A lone tryptophan sat on a strand of the target, a DUF4265 domain-containing protein from Gammaproteobacteria, in a site that it shared with several arginines and histidines. An 88-residue minibinder was modelled against this surface, and each mutant was made from and compared with the template, meaning the best design up to that point. All structures and outcomes described here came from model predictions, and none from experiment.

Target sequence: MNQSGDEMTRHQRIVFRLERDEDGYPPSDYERLWAKPLPGGNYLIDNIPFFVMGISAGDEVSVRNEDGELIFDRLIKRSGASTFRLIPVDPSDSEKFRADFEALGCSVECHRRLGLIAASVPEFAPIQPFLDYLVEGQEKGVFDVEEGALRHELAV

Starting binder sequence: MIRLLEEFDAVIEVRRDGRIRDVLIRVLFLYDPDADEEERYFLRFEFEGREVTYVLGPSPIQDSEDSLKFKVANAIADRFGIPAVVAR

The predicted pose of the binder on its target:
Amino acid sequence: MNQSGDEMTRHQRIVFRLERDEDGYPPSDYERLWAKPLPGGNYLIDNIPFFVMGISAGDEVSVRNEDGELIFDRLIKRSGASTFRLIPVDPSDSEKFRADFEALGCSVECHRRLGLIAASVPEFAPIQPFLDYLVEGQEKGVFDVEEGALRHELAV
Amino acid sequence: MIRLLEEFDAVIEVRRDGRIRDVLIRVLFLYDPDADEEERYFLRFEFEGREVTYVLGPSPIQDSEDSLKFKVANAIADRFGIPAVVAR
Repeated sequence: MNQSGDEMTRHQRIVFRLERDEDGYPPSDYERLWAKPLPGGNYLIDNIPFFVMGISAGDEVSVRNEDGELIFDRLIKRSGASTFRLIPVDPSDSEKFRADFEALGCSVECHRRLGLIAASVPEFAPIQPFLDYLVEGQEKGVFDVEEGALRHELAV
Repeated sequence: MIRLLEEFDAVIEVRRDGRIRDVLIRVLFLYDPDADEEERYFLRFEFEGREVTYVLGPSPIQDSEDSLKFKVANAIADRFGIPAVVAR
């Protein structure tokens, strides 16, 4: 009986604690990620993290309920998606970088107020063209890059 | 004066009358400096000919555009009593 498979499951937010560096980055102690509840009580992460480390879209996580808030507990199952964040040196280049990432097969989320781009490389998209793009941009000094989670196997 | 901070499209998958369809929603992210602090930031959009307003609270700086789309889906679900999710 596959009745529940046709239900549109309401997304909920999971709170992740962030470690801030000495410069106060990231600009918050927490990041909230939208997630889809799974039948067993775990959650599937359904947006691209801008700050939390080691979490990708598609990850299955467990939570603790604290006063009606869902707090991240453990990573249960890793998705194959890799996650990167970029800070354009010139914010006016953000749309160009977004378009280039989408052409490379990435999903992209933008945080316009903070000047960030978060990119997810799907499991079955080739990662090397994306990494080559990142290396070139770093060498040219047009953006800074942070690796959020690397799930692809790299060629040697 | 109410100020427009951002304007974006959200595609929301809804189930209504046994049918599933994608609906394109133009969303306004607005700021009213004259409102009470808790009501200064809000979303406004139209769904099925009705204007929906969704209050975001005093400081929604942590919400990206994509995060706000989930709030649009939830507002539709709550206001119209139908299943609604962000479409992929």

The first mutant changed binder Asp63 to Ser and was predicted to be strongly deleterious. From its loop, Asp63 had formed a salt bridge with target Arg13 and a backbone hydrogen bond to target Arg113. With serine, the binder could not be placed reliably, so there were no new contacts to read. A short, neutral side chain presumably could not replace the charge pairing. The starting design remained the template.

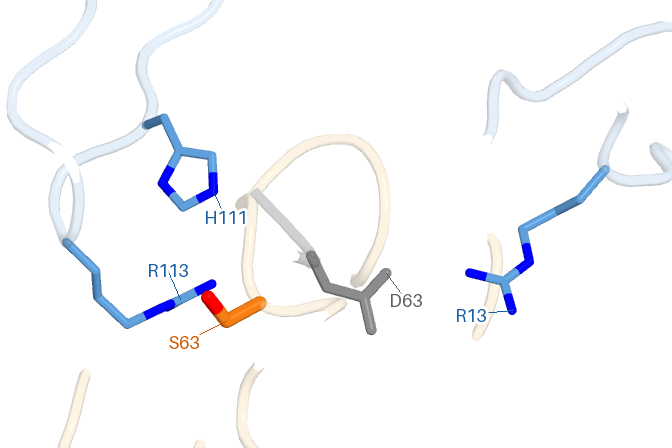
Binder Asp63 to Ser, laid onto the template's pose near target Arg13, His111 and Arg113, with the old side chain in gray, the new one in orange and target residues in blue. Each close-up shows one of several predicted models, with close polar atoms joined by dashes; only those that persist from model to model count as bonds in the text.

Binder Phe70 to Met underperformed badly in silico. The phenylalanine, on the first helix, had rested against target His11 and Trp34, whereas the mutant gave no trustworthy docked structure. Methionine is hydrophobic but flexible, and it probably lacked the flat face that suited those rings. Phe70 was kept.

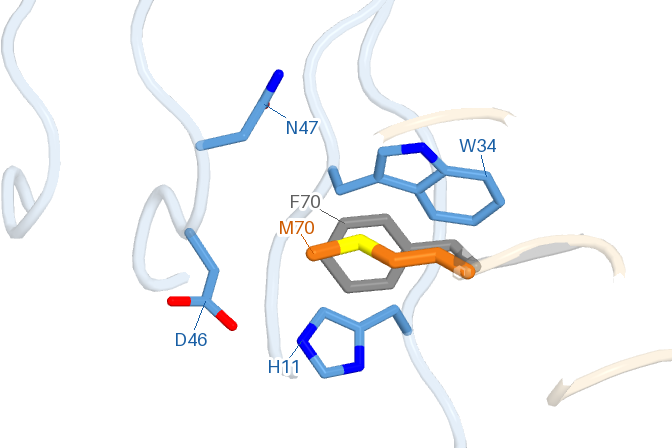
Binder Phe70 to Met, with target His11, Trp34, Asp46 and Asn47.

Changing binder Lys71 to Asp was predicted to be highly beneficial. This helix lysine had lain against target Trp34 while holding its positive charge near target Arg13. Aspartate kept the tryptophan contact and formed a salt bridge with that arginine, and binder Asp63 gained a further bridge to target Arg32. The likely explanation was that a repulsion had turned into an attraction within a basic patch. This mutant became the template.

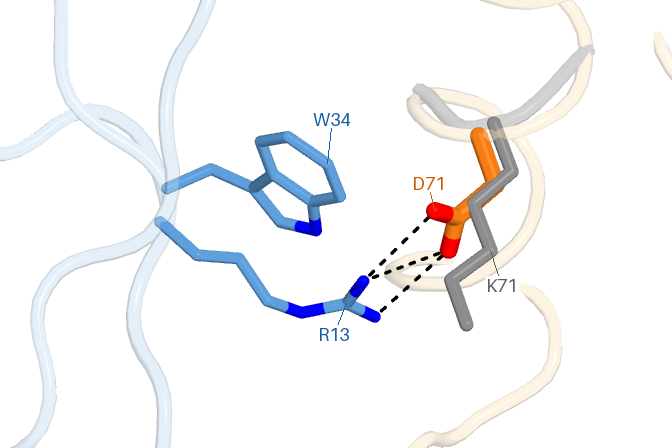
Binder Lys71 to Asp, with target Arg13 and Trp34.

Binder Glu7 to Gln was predicted to be neutral. The glutamate, on the first strand, had no persistent contact with the target, and glutamine only grazed target Arg112. A charge so peripheral seemed to matter little, and the mutation was not carried forward.

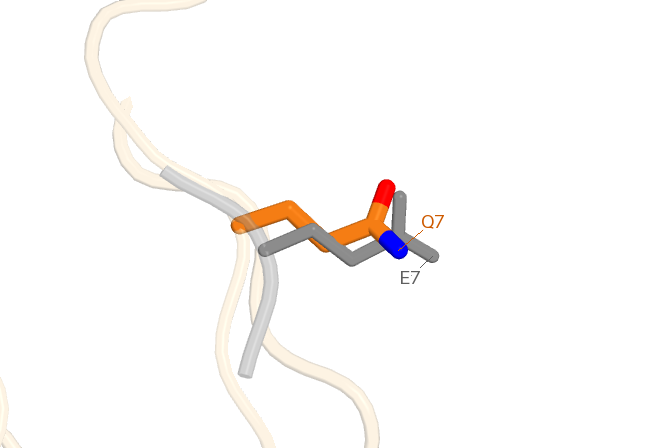
Binder Glu7 to Gln, with no target residue near enough to be drawn.

The next mutant combined binder Glu13 to Arg with Ser59 to Asp, and it outperformed the template in silico. Binder position 13, on the first strand, leaned on target Met8 both before and after. In a loop, Ser59 had brushed target Tyr30, while Asp59 held no lasting contact. These contacts did not explain the gain, and neither mutation could be credited alone. Both entered the template.

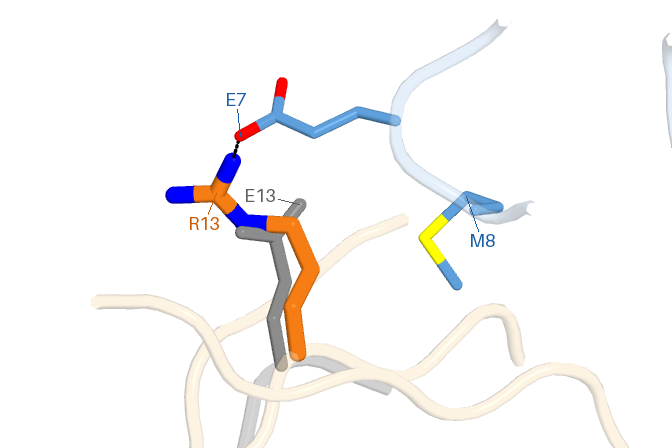
Binder Glu13 to Arg, with target Glu7 and Met8.

Binder Pro60 to Asp together with Ser67 to Asn was expected to hurt. The loop proline had only skimmed target Arg32 and Arg113, and aspartate made salt bridges with target Arg13 and Arg32. On the helix, Asn67 retained the backbone hydrogen bond to target Trp34, but serine's additional hydrogen bond to that residue gave way to simple packing. Backbone-mediated hydrogen bonds from binder Ile61 to target His111 and from binder Asn74 to target His11 also disappeared. The new bridges may have been outweighed by disturbed hydrogen bonding, although the two mutations could not be judged separately. Neither was kept.

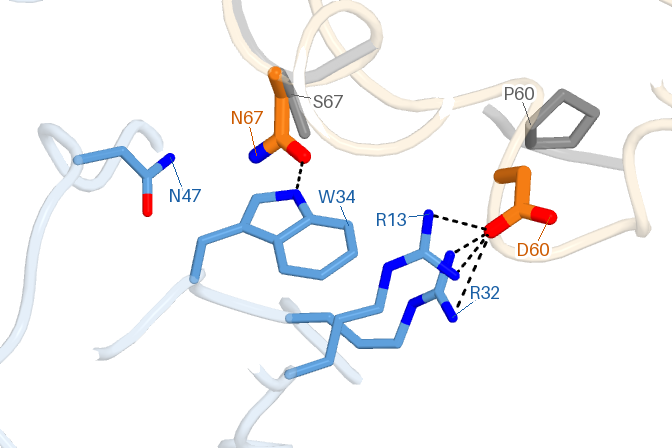
Binder Ser67 to Asn and Pro60 to Asp, with target Arg13, Arg32, Trp34 and Asn47.

Pairing binder Glu7 to Pro with Asp78 to Asn was predicted to be deleterious. Position 7 made no steady contact with the target in either form. On the helix, the salt bridge from Asp78 to target Arg10 was reduced to a hydrogen bond. The lost charge could have been responsible, as could a proline in a strand, where it removes a backbone hydrogen-bond donor. The template stayed as it was.

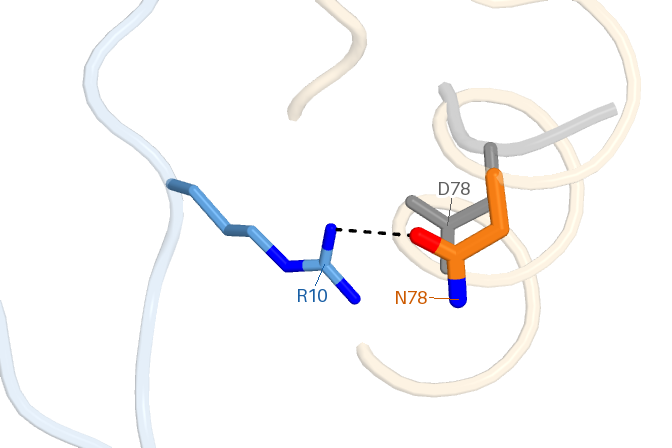
Binder Asp78 to Asn, with target Arg10.

Binder Glu65 to Leu underperformed in silico. The helix glutamate had lain along target Arg112 and formed a salt bridge with it. Leucine gave up both interactions and scarcely reached target Cys110. A new hydrogen bond from binder Ser64 to target Glu109 apparently did not compensate, suggesting that an acid suited this spot better than a hydrocarbon. Glu65 was retained.

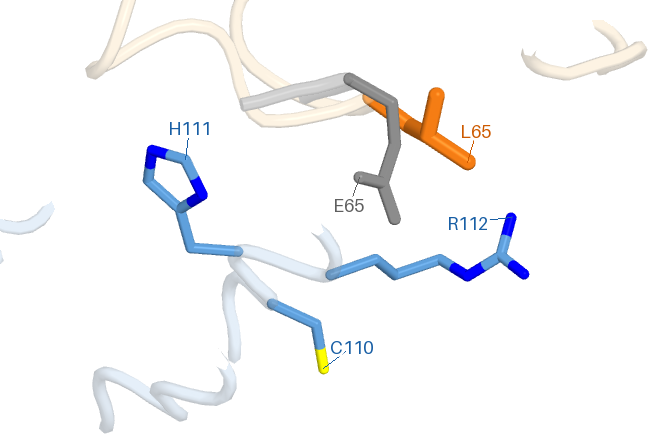
Binder Glu65 to Leu, with target Cys110, His111 and Arg112.

A mutant carrying binder Ser67 to Glu and Phe70 to Gln was predicted to be severely damaging. In the template, Ser67 hydrogen-bonded to target Trp34, and Phe70 sat against that tryptophan and target His11. With both replaced, no dependable binding arrangement emerged. Losing the ring fitted the earlier methionine result, but a longer, charged residue at position 67 might also have contributed. The pair was dropped.

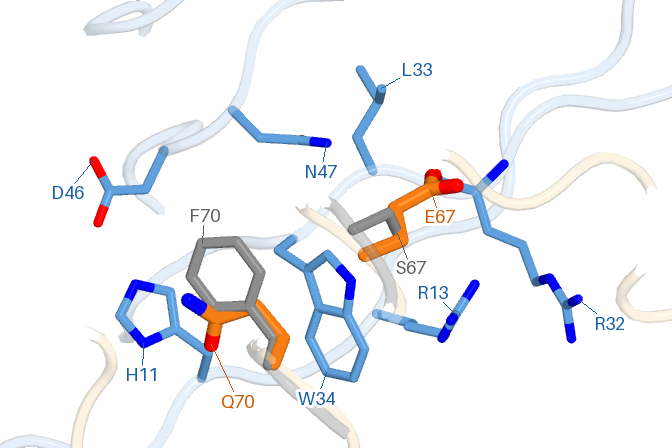
Binder Ser67 to Glu and Phe70 to Gln, overlaid on the template's pose among target residues including His11, Arg13, Arg32 and Trp34.

Binder Pro83 to Trp was expected to hurt greatly. The loop proline had nestled against target Met8, whereas tryptophan made only a glancing contact with target Gly5. Binder Arg13 and Arg15 lost their packing on Met8 as well. The bulky ring probably disrupted the whole cluster around that methionine, a reminder that a larger hydrophobic side chain need not pack better. Pro83 stayed.

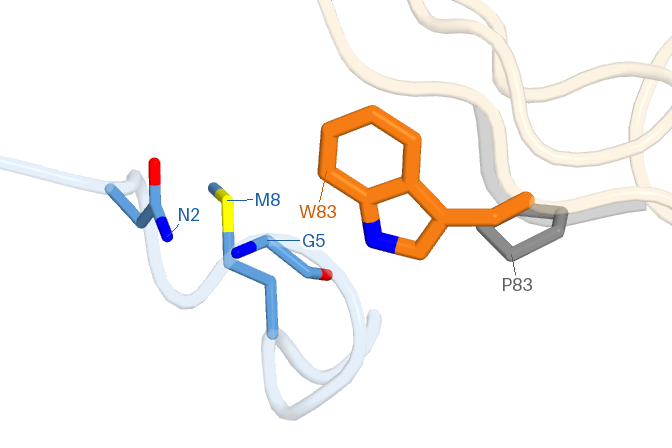
Binder Pro83 to Trp, with target Asn2, Gly5 and Met8.

Binder Val14 to Ile was predicted to be tolerated, with no real gain or loss. On the first strand, either residue lay just at the edge of target Met8, so the extra carbon seemed to add nothing useful. The template kept valine.

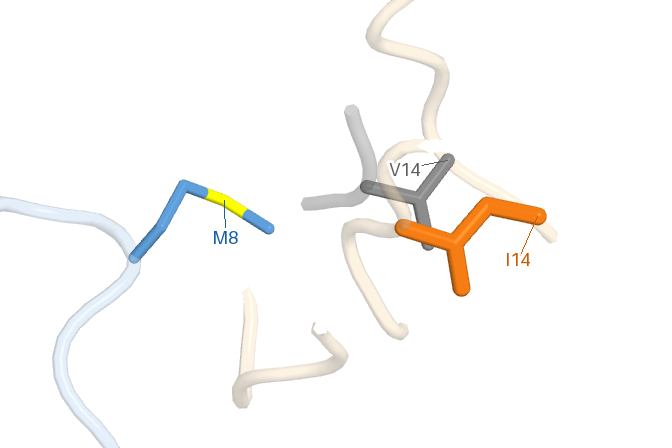
Binder Val14 to Ile, with target Met8.

With binder Ala84 to Ile, the design underperformed by a wide margin in silico. Both residues, on the fifth strand, had only marginal contact with target Met8, but in the mutant binder Arg13 no longer rested on that methionine. The branched side chain may have crowded its neighbours, though the contact change was modest for so large an effect. Alanine was retained.

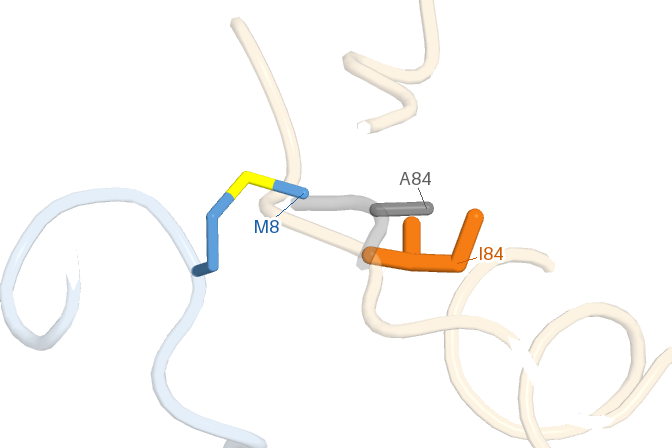
Binder Ala84 to Ile, with target Met8.

Binder Asn74 to Glu was predicted to be damaging. The helix asparagine had lain against target Arg10 and hydrogen-bonded to the backbone of target His11. Glutamate preserved the packing and added a salt bridge with Arg10, but lost the hydrogen bond. An amide can donate a hydrogen bond where a carboxylate cannot, and that precise link to the backbone may have been worth more than another charge pair. The mutation was set aside.

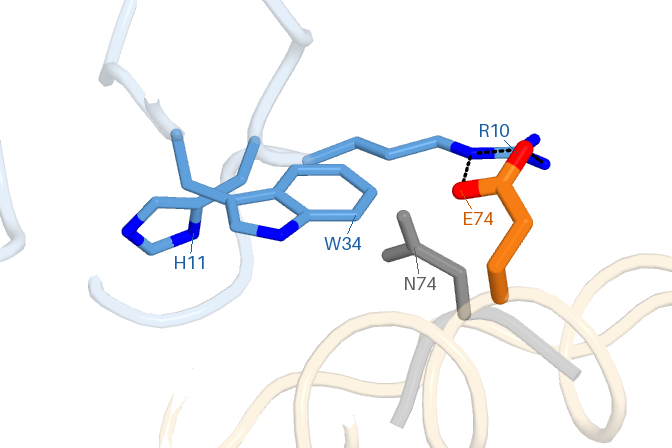
Binder Asn74 to Glu, with target Arg10, His11 and Trp34.

Changing binder Phe70 to His was expected to hurt. Like phenylalanine, histidine sat against target His11 and Trp34, but the surrounding interface shifted. Binder Gln62 gained packing on target Glu31, and binder Ser64 traded its contact with target His111 for a hydrogen bond to target Glu109. Salt bridges from binder Asp63 to target Arg32 and from binder Asp66 to target Arg98 were lost. Set beside the mutants containing methionine or glutamine here, this suggested that a ring sustained the pose and that the larger, less polar phenyl ring fitted better. Phe70 remained in the template.

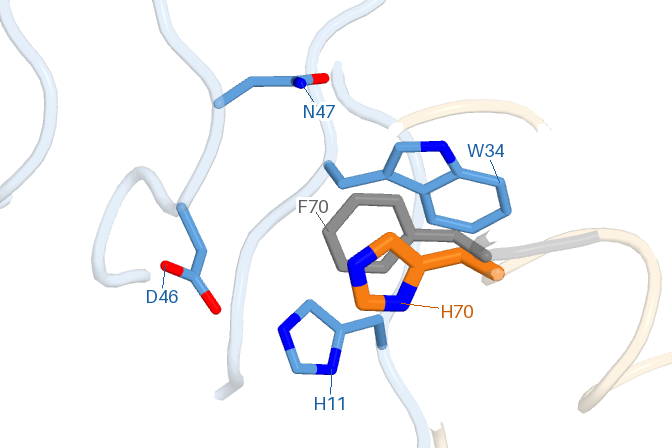
Binder Phe70 to His, with target His11, Trp34, Asp46 and Asn47.

Binder Asp66 to Ile was predicted to be deleterious. In the starting design, this helix aspartate had looked unfavorable because it sat near the like charge of target Glu109. In the current template, however, it also bridged to target Arg98 and hydrogen-bonded to the backbone of target Cys110. Isoleucine preserved only the packing against Glu109, so the lost polar contacts probably cost more than any relief from repulsion. Asp66 was kept.

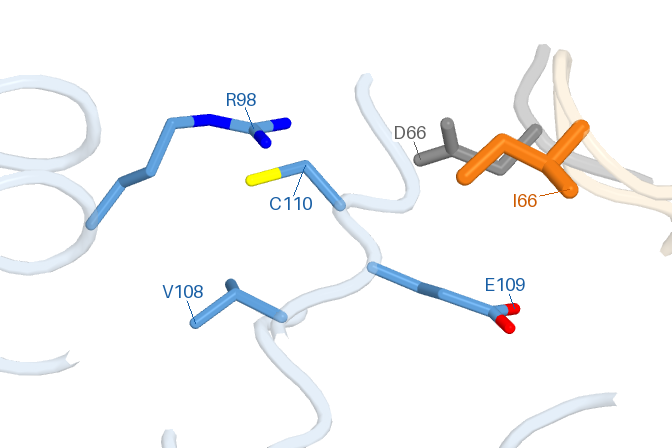
Binder Asp66 to Ile, with target Arg98, Val108, Glu109 and Cys110.

Binder Pro60 to Ala was predicted to be advantageous. Alanine, like proline, only brushed target Arg32 and Arg113, and the backbone hydrogen bond from binder Ile61 to target His111 was lost, so the contacts did not account for the gain. A small residue free of proline's ring may have let the loop settle more comfortably. Aspartate had been tried here only alongside another mutation and offered no clean comparison. Ala60 joined the template.

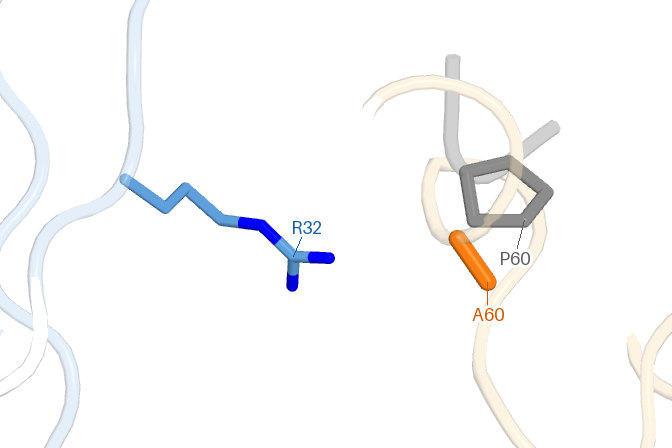
Binder Pro60 to Ala, with target Arg32.

Binder Asp63 to Gln underperformed drastically in silico. The aspartate had by then bridged target Arg13 and Arg32 while keeping its backbone hydrogen bond to target Arg113, and the glutamine mutant could not be docked with confidence. A short and a longer neutral polar residue had now fared alike, which pointed to the negative charge as the important feature. The mutation was not adopted.

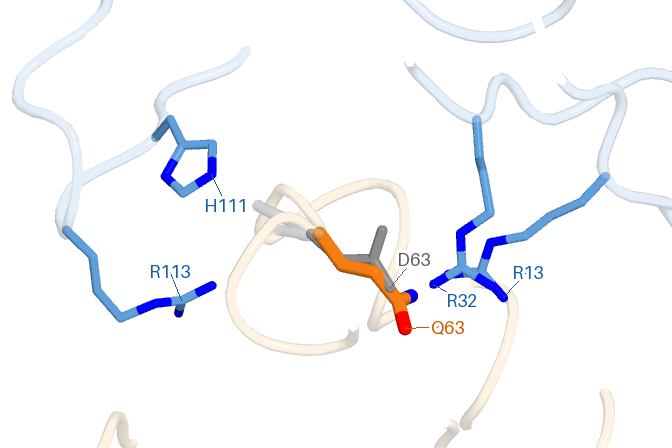
Binder Asp63 to Gln, superimposed on the template's pose near target Arg13, Arg32, His111 and Arg113.

The best design overall carried Glu13 to Arg, Ser59 to Asp, Pro60 to Ala and Lys71 to Asp. It far outperformed the starting design in silico, and its interface was predicted with confidence.

Final binder sequence: MIRLLEEFDAVIRVRRDGRIRDVLIRVLFLYDPDADEEERYFLRFEFEGREVTYVLGPDAIQDSEDSLKFDVANAIADRFGIPAVVAR

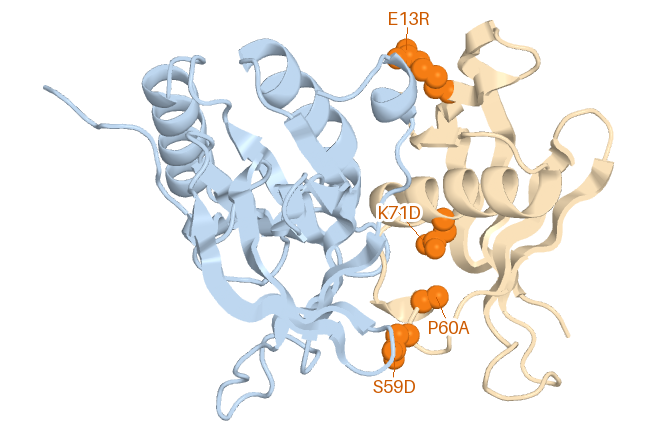
The whole final complex, with the target in pale blue, the binder in pale orange and the side chains that differ from the start as orange spheres.

Against this target, the predictions favored acidic binder residues facing the arginines, above all Asp63 against target Arg13 and Arg32, and Asp71 against target Arg13. They also favored binder Glu65 beside target Arg112, Asp66 at the backbone of target Cys110 and a neutral Asn74 at the backbone of target His11. Target Trp34 and His11 were best served by the phenyl ring of binder Phe70. Binder Ser67 at target Trp34 and Asp78 at target Arg10 also looked worth keeping, though each was changed only in a double mutant. Around target Met8, the models preferred compact binder residues, Pro83 and Ala84, and at binder position 60 they preferred alanine to proline. They disfavored a positive charge beside target Arg13, a neutral residue at binder position 63, a nonaromatic one at 70 and added bulk at 83 or 84. Mutants that gained salt bridges while giving up hydrogen bonds to target His11 or Trp34 were likewise predicted to fare worse.